The starting design is an antibody Fv set against a largely helical surface of a PhoU domain-containing protein from a marine sediment metagenome. All structures and binding effects described here are computed, and none has been measured.

Target: MAGNTRGKLKEHLEGIHRNFDWVLDHVSKSLTLIDDKKPDLSEALLSLGQAVEELDKLTKEIYLKI

Starting design: VH: QVQLVQSGAEVKKPGSSVKVSCKASGYAFSVYVTSWVRQAPGQGLEWIGGILEKRGIVNYNAKFQGRVTITVDKSTTTAYMELSSLRSEDTAVYFCARDKKVFTPSDLDVWGQGTTVTVSS VL: DIQMTQSPSSLSASVGDRVTITCKASQSIDIDLAWYQQKPGKAPKFLISAAAFLASGVPDRFSGSGSGTDFTLTISSLQPEDFATYFCQQYDSLPLTFGQGTKLEIK

Predicted complex (target, then binder):
């Protein structure tokens, strides 16, 4: 892959990863706010966080192959 | 402000036990694994075990199985590590740390300041 | 247990040098590898997740690479504050295991 294209692709994947970090930060803060008060909502947010962690791992794997 | 604050230094005799506390603040303590790691003087890092309060899961390094108990007090968001039958080779700095991933043991992104435990006759 | 072996155990370098530290796993850990910096008397500081992903606030002179069994940490232009011991850690499987550490001394 050409160097300029490879560099640009890496920048976008870094951005995707940063966006996933921010999503996970918001999930964590939301879990702190609800504590044990809403167990169904807590479980839904945990499921969302776990799904985002899986997507982020895929992003990182793609990044490392570039 | 994610933070882990540990109890103070301890001096113990061989054969006794030590219990180190780790007070967490600024995050959803119950859904992150809290790990315990020790470092003997001039040595590397050794994982002792970890606890996930929300699921009631505790994992121990087999090297410590039978001598270590890791517990939590949810009401104070405090983790505890108790090591029994102490020997001189248990002399180390004991750290608690937050595992970065939700629900899963992982890389350790936040660390307590460490608790020095000295075991001597 | 997955054994993590670092090389070298220690090295000396000058400010401005490029430094490379290696970490080898006894079996594949995919990309589940972290790096830590530790200064004397302090807790380890989280530097890198997933072999290559810098933690927030870590200067971009630090970089990581690798997958599978062979990993590297590189400091592109060594600064005085980089004097420390560096550890790798795998989180592919339990127990979590660390490399023995690499002590970096600045001349």
């Amino acid at each position: 892959m050409a160097g300029n294209t490879r560099g640009k692709l890496k920048e976008h994947l870094e951005g995707i990863h940063r966006n996933f970090d921010w999503v996970l930060d918001h999930v964590s803060k939301s879990l702190t706010l609800i504590d044990d008060k809403k167990p169904d909502l807590s479980e839904a947010l945990l499921s969302l966080g776990q799904a985002v962690e899986e997507l982020d791992k895929l992003t990182k794997e793609i990044y490392l192959k570039i | 402000q994610v933070q882990l604050v540990q109890s103070g230094a301890e001096v113990k005799k061989p054969g006794s036990s030590v219990k180190v506390s780790c007070k967490a603040s600024g995050y959803a303590f119950s859904v992150y694994v809290t790990s315990w790691v020790r470092q003997a003087p001039g040595q590397g890092l050794e994982w002792i075990g970890g606890i996930l309060e929300k699921r009631g899961i505790v994992n121990y390094n087999a090297k410590f199985q039978g001598r270590v108990t890791i517990t939590v007090d949810k009401s104070t968001t405090t983790a505890y590590m108790e090591l029994s039958s102490l020997r001189s080779e248990d002399t180390a700095v004991y750290f608690c740390a937050r595992d970065k991933k939700v629900f899963t043991p992982s890389d350790l992104d936040v660390w307590g300041q460490g608790t020095t435990v000295t075991v001597s006759s | 247990d997955i054994q993590m072996t670092q090389s070298p155990s220690s090295l000396s370098a000058s400010v401005g040098d490029r430094v490379t530290i290696t970490c080898k796993a006894s079996q594949s850990i995919d990309i589940d590898l972290a790096w830590y910096q530790q200064k004397p008397g302090k807790a380890p500081k989280f530097l890198i997740s997933a072999a290559a992903f810098l933690a927030s606030g870590v200067p971009d002179r630090f970089s990581g690479s690798g997958s599978g069994t062979d990993f590297t940490l590189t400091i592109s232009s060594l600064q005085p504050e980089d004097f420390a011991t560096y550890f790798c850690q795998q989180y592919d499987s339990l127990p979590l295991t660390f490399g023995q550490g690499t002590k970096l001394e600045i001349k």

Binder residues carry H: for the heavy chain or L: for the light chain, and target residues have no prefix. Numbering runs sequentially along each chain.

In CDR-H3, H:F103 rests on L46 and Q50, H:V102 makes a backbone hydrogen bond to E53, and H:K100 lies near the similarly charged K60. H:V31 touches L31, while salt bridges join H:K54 and H:K74 to D36, and H:R55 to E43. On the light chain, L:D30 and L:D32 pair with K57. Nearby, L:I31, L:A50 and L:F53 cover a patch formed by H17, K60, E61, Y63 and L64. This design is the first baseline, and any variant that outranks the baseline replaces it.

## Step 1: L:F53W

What does a larger ring in CDR-L2 do? L:F53W leaves the ranking about the same, and the baseline stays. Tryptophan keeps the phenylalanine's contacts with H17, K60 and Y63 and also reaches E14. The site seems to have room for the extra bulk without rewarding it.

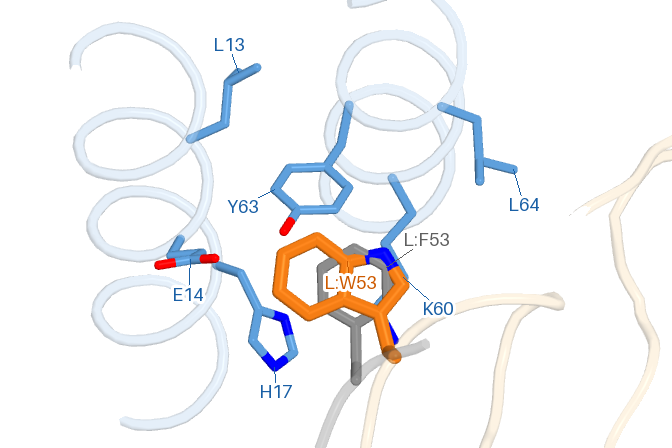
L:F53W beside E14, H17, K60 and Y63, with the old side chain gray, the new one orange and target residues blue. Only one of the repeated predictions is pictured each time, with dashes for its possible hydrogen bonds; some don't hold up in repeat predictions, and the text doesn't count them.

## Step 2: L:I31W

How does tryptophan fare in CDR-L1? L:I31W ranks lower and is dropped. Isoleucine lies against K60, E61 and L64, whereas the variant cannot be placed reliably on the target. The ring may be too bulky, but there are no dependable new contacts to confirm this.

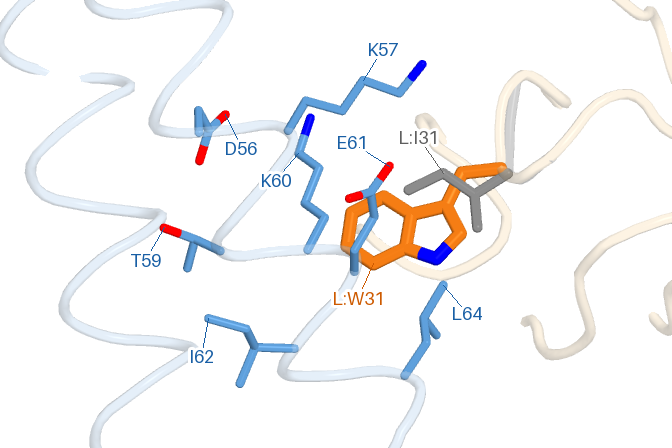
L:I31W laid onto the earlier design's pose, near K57, K60, E61 and L64.

## Step 3: L:I31D

What if the same position carries a negative charge? L:I31D is predicted to bind more weakly, so isoleucine stays. The variant's pose is again uncertain. Aspartate plausibly makes a poor partner for the nonpolar L64 and may be repelled by E61, despite the lysines nearby.

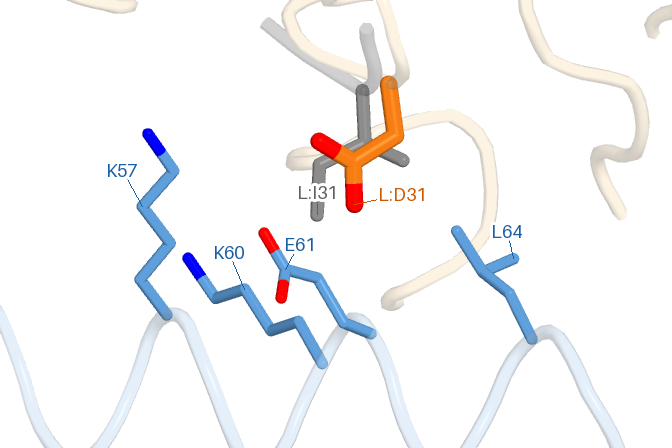
L:I31D with K57, K60, E61 and L64.

## Step 4: H:F103A

What happens when a CDR-H3 ring is cut back to a methyl group? H:F103A ranks far higher and becomes the baseline. Alanine still touches L46 and Q50, and its backbone now forms a hydrogen bond with Q50. A likely reading is that the ring holds the loop away from the helix, while a small side chain lets the main chain settle in.

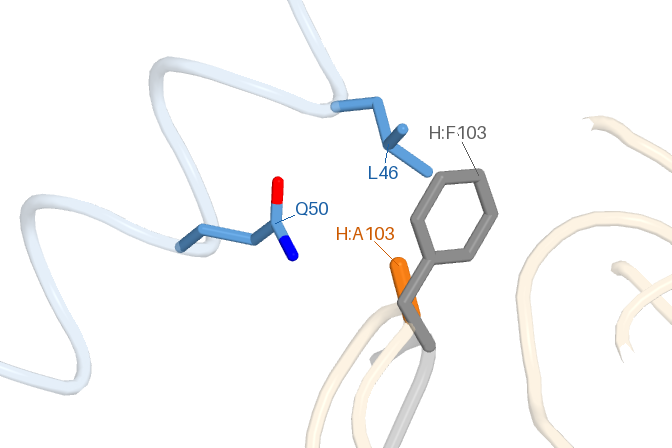
H:F103A with L46 and Q50.

## Step 5: H:V31Y/H:R55E

How does a tyrosine in CDR-H1 combine with a charge reversal in CDR-H2? H:V31Y/H:R55E is predicted to impair binding greatly, and neither substitution is kept. Tyrosine retains the valine's contacts with L31 and L46 and adds a hydrogen bond to D36, while the H:A28 backbone gains one to T32.

Glutamate, however, gives up the arginine's salt bridge to E43, its packing against L46 and its hydrogen bond to Q50. H:A103 also loses hold of L46 and Q50. Repulsion from E43 is a reasonable suspect, though the effects of the pair cannot be separated.

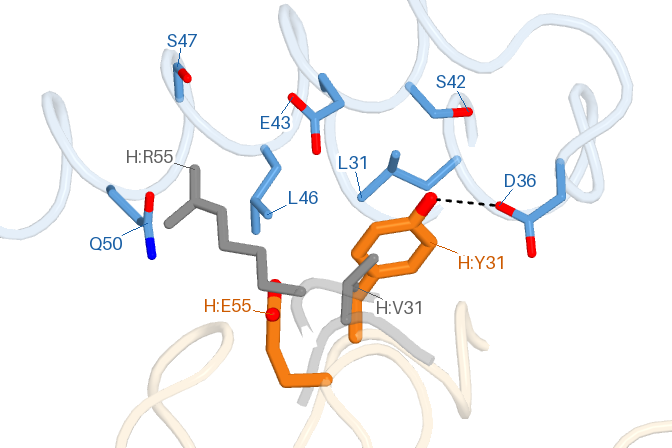
H:V31Y/H:R55E with L31, D36, E43, L46 and Q50.

## Step 6: L:D32H

What follows when histidine replaces an aspartate in CDR-L1? L:D32H ranks far lower and is set aside. Histidine still touches K57, but the salt bridge is gone, as expected for a mostly neutral side chain. L:I31 also loses E61, and H:A103 loses Q50, suggesting that the charge pair helps position both chains.

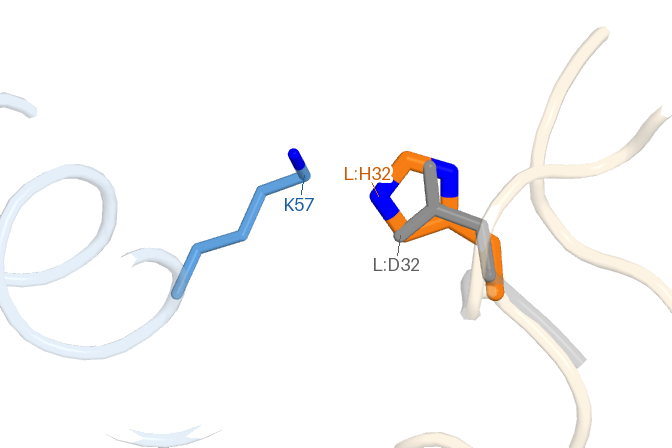
L:D32H with K57.

## Step 7: H:Y32P

What does proline do in CDR-H1? With H:Y32P, the design is predicted to bind far more weakly, so tyrosine remains. The tyrosine only grazes S28, and proline makes no lasting contact, so the direct loss explains little. Elsewhere, H:V31 leaves L31 and L46, H:K54 meets L31, H:V102 meets G49, and H:K100 leaves K60 to pair with D21. Proline restricts the backbone and may reshape the loop, shifting the whole interface.

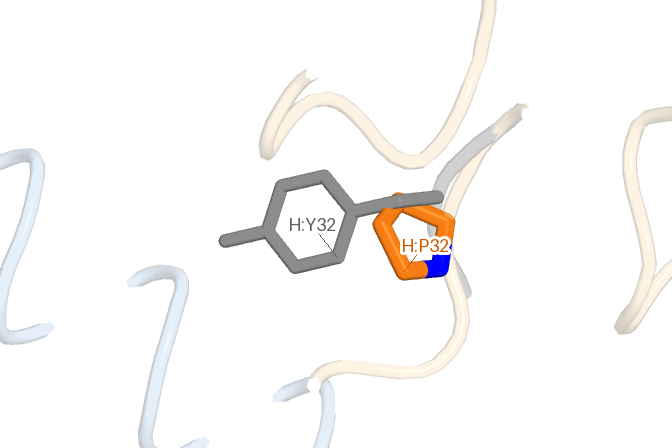
H:Y32P, with the old binder laid onto the new pose and no target residue near enough to draw.

## Step 8: L:F53L

How does leucine compare with the ring in CDR-L2? L:F53L ranks far lower and is not carried forward. In the baseline, phenylalanine lies against K60, Y63 and L64, but the variant has no trustworthy pose to compare. A flat aromatic face may fit this patch better than a branched chain does.

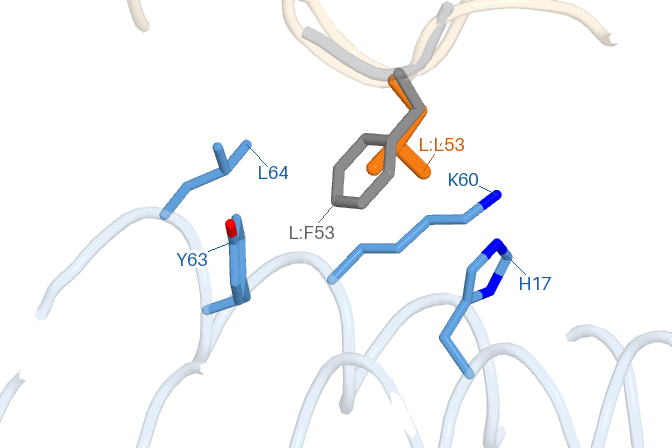
L:F53L laid onto the earlier design's pose, near H17, K60, Y63 and L64.

## Step 9: H:V102L

What comes of a longer nonpolar side chain in CDR-H3? H:V102L is predicted to improve binding and joins the baseline. Leucine preserves the valine's contacts with L46 and E53, extends to G49 and adds a backbone hydrogen bond to Q50. Glycine leaves a hollow on a helix surface, which leucine probably fills better.

New salt bridges link H:K54 to E43 and H:K101 to E54. In exchange, H:R55 lets go of L46 and Q50, and H:A103 loses its hydrogen bond to Q50.

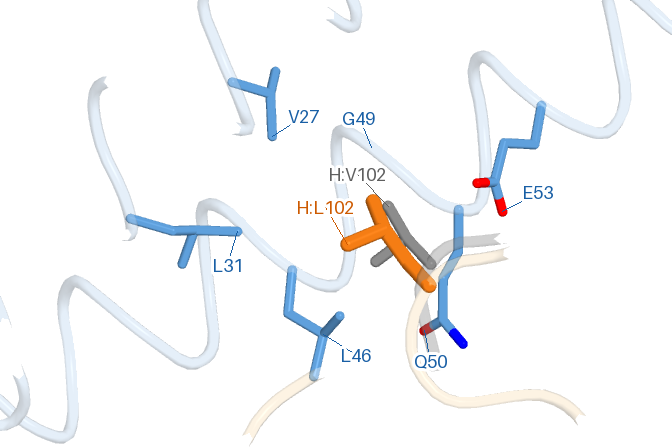
H:V102L with L46, G49, Q50 and E53.

## Step 10: H:R55G/L:F53V

What if a side chain shrinks on each chain? H:R55G/L:F53V ranks lower, leaving the baseline as it is. Glycine removes the salt bridge to E43, and valine keeps H17 and K60 but no longer reaches Y63 or L64. Either loss could account for the result.

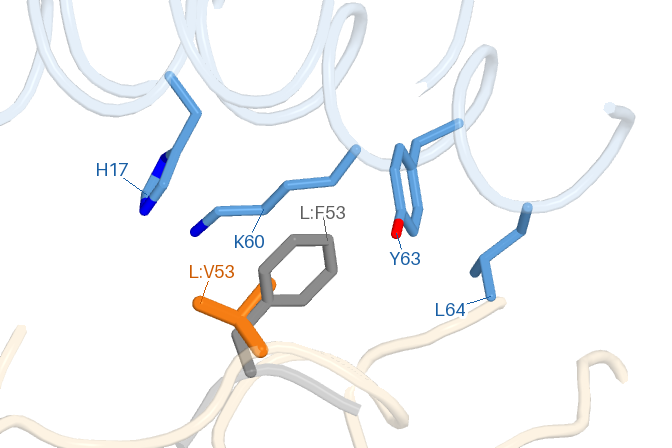
L:F53V with H17, K60, Y63 and L64.

## Step 11: L:A52Y

How does a ring at the edge of the interface fare? L:A52Y is predicted to impair binding and is discarded. Tyrosine packs against L64, which alanine only brushes. However, L:F53 loses L64, L:I31 loses K57, and the salt bridge from H:K101 to E54 breaks. The new contact appears to come at the expense of existing ones.

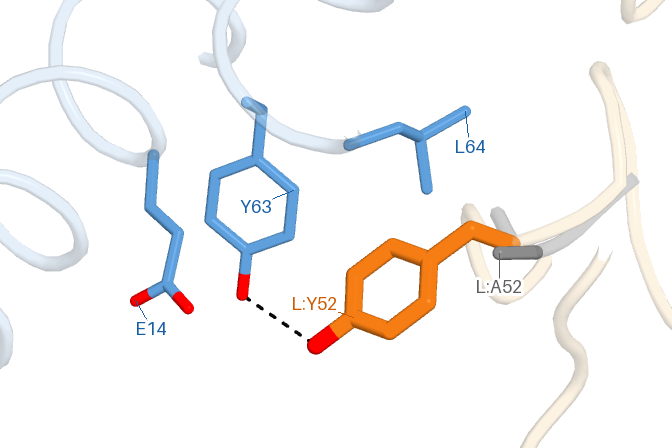
L:A52Y with E14, Y63 and L64.

## Step 12: H:L102V/L:A50G

What happens when valine returns to CDR-H3 and glycine enters CDR-L2? H:L102V/L:A50G is predicted to bind more weakly, and the baseline holds. Valine touches G49 and Q50 and keeps the backbone bond to E53, but lacks the leucine's packing against L46 and E53 and its backbone bond to Q50. Glycine gives up K60 and only skims L64. H:K101 also parts from E54, and L:F53 from L64. The result agrees with step 9, although the glycine may contribute.

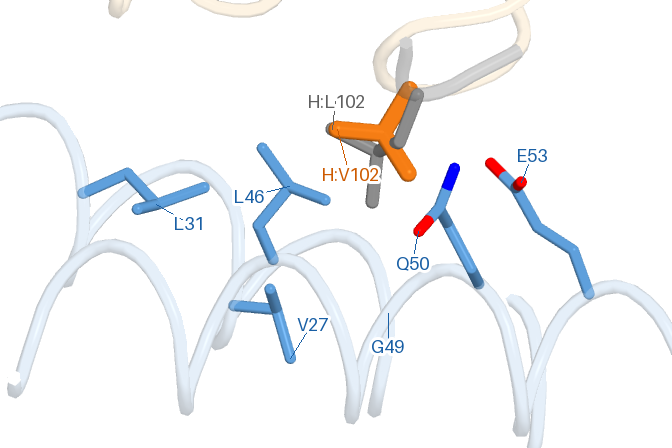
H:L102V with L46, G49, Q50 and E53.

## Step 13: L:I31G/L:F53Y

What is the effect of removing a side chain in CDR-L1 while adding a hydroxyl in CDR-L2? L:I31G/L:F53Y ranks far lower and is dropped. Glycine loses all of the isoleucine's packing against K57, K60, E61 and L64. Tyrosine holds H17, K60 and Y63 but not L64, and H:K74 stops packing against D36. A cost from losing isoleucine would fit steps 2 and 3, but this pair does not isolate it.

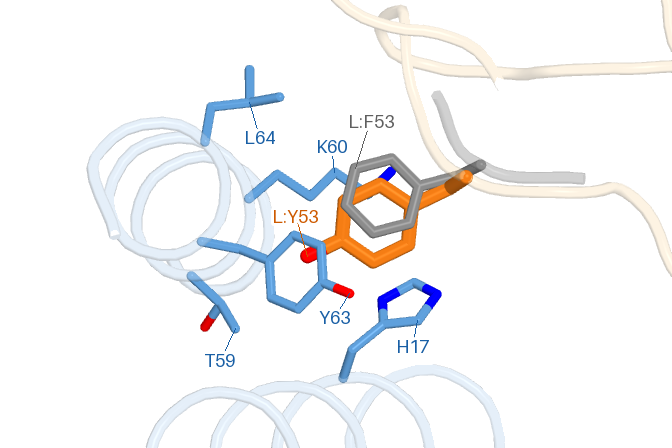
L:F53Y with H17, K60, Y63 and L64.

## Step 14: H:R55Y/L:A51I

How do tyrosine in CDR-H2 and isoleucine in CDR-L2 fare together? H:R55Y/L:A51I is predicted to bind more tightly and becomes the baseline. Tyrosine trades the salt bridge with E43 for a hydrogen bond and lies against both E43 and L46. Isoleucine reaches L64, where alanine has no stable contact. H:K101 loses E54 and L:I31 loses K60, but the added packing seems to outweigh this. Neither substitution can be credited alone.

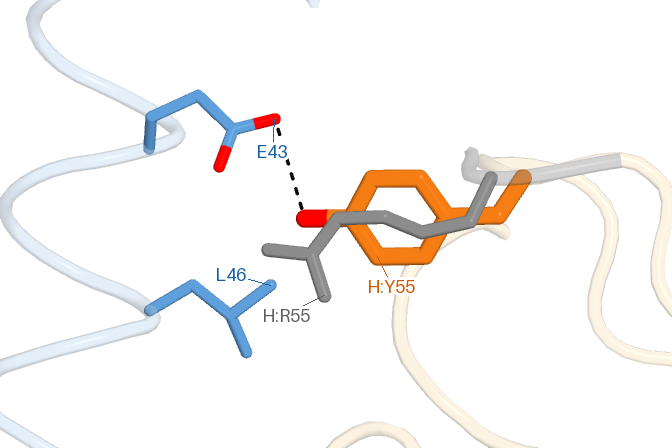
H:R55Y with E43 and L46.

## Step 15: H:K54H/L:S49W

What do histidine in CDR-H2 and tryptophan in the light framework bring? H:K54H/L:S49W ranks lower and is not kept. Lysine forms a hydrogen bond to S42 and a salt bridge to E43 while lying along E43 and L46, whereas histidine offers only a hydrogen bond to E43. Tryptophan covers H17 and K60, where serine scarcely reaches K60. L:I31 also regains K60, and H:K100 moves clear of that like charge. The lysine's lost contacts may outweigh these gains, though the tryptophan could carry its own cost.

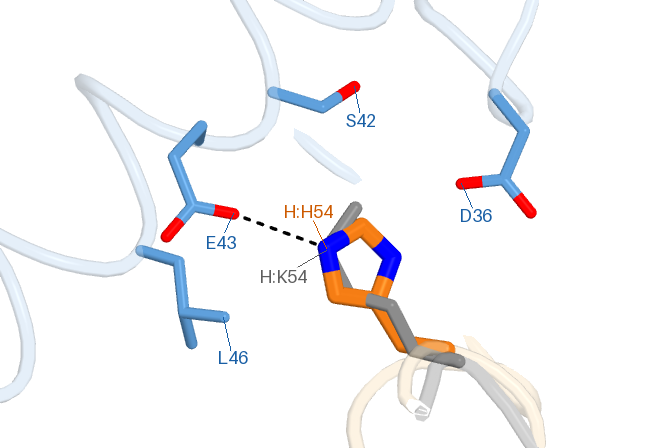
H:K54H with D36, S42, E43 and L46.

## The resulting design and the target's preferences

The best design is that of step 14, which carries H:R55Y/H:V102L/H:F103A/L:A51I. It ranks far higher than the start, and its interface is predicted with confidence.

Final design: VH: QVQLVQSGAEVKKPGSSVKVSCKASGYAFSVYVTSWVRQAPGQGLEWIGGILEKYGIVNYNAKFQGRVTITVDKSTTTAYMELSSLRSEDTAVYFCARDKKLATPSDLDVWGQGTTVTVSS VL: DIQMTQSPSSLSASVGDRVTITCKASQSIDIDLAWYQQKPGKAPKFLISAIAFLASGVPDRFSGSGSGTDFTLTISSLQPEDFATYFCQQYDSLPLTFGQGTKLEIK

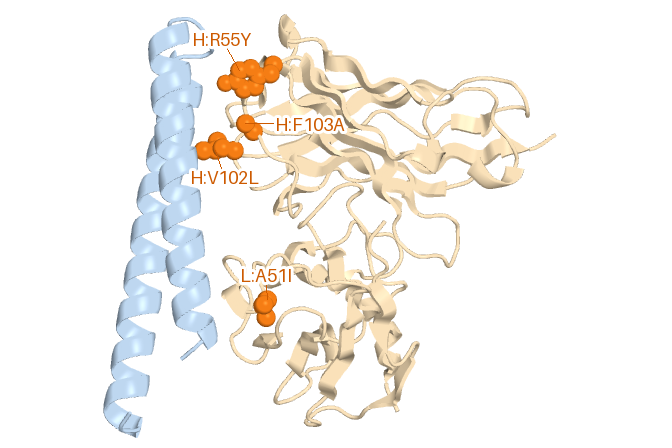
The whole final complex, with the target pale blue, the binder pale orange and side chains that differ from the start as orange spheres.

On the heavy chain, the predictions favor a close fit along the target helix from S42 to E53. The clearest preferences are a small side chain at H:103, where alanine far outranks phenylalanine, and leucine at H:102, covering L46 and G49 while its backbone bonds to Q50 and E53. Lysine at H:54 and tyrosine at H:55 appear to suit E43 and L46, though that evidence comes from paired substitutions.

On the light chain, they favor aspartate at L:32 opposite K57, isoleucine at L:31 against K57, E61 and L64, and an aromatic ring at L:53, where phenylalanine and tryptophan rank alike. Isoleucine at L:51 may add useful packing against L64.

The predictions argue against proline at H:32, histidine at L:32, tryptophan or aspartate at L:31, tyrosine at L:52, leucine at L:53 and, less certainly, an acid facing E43. A new contact does not guarantee a higher rank, so each substitution is best judged together with what its neighbours gain or lose.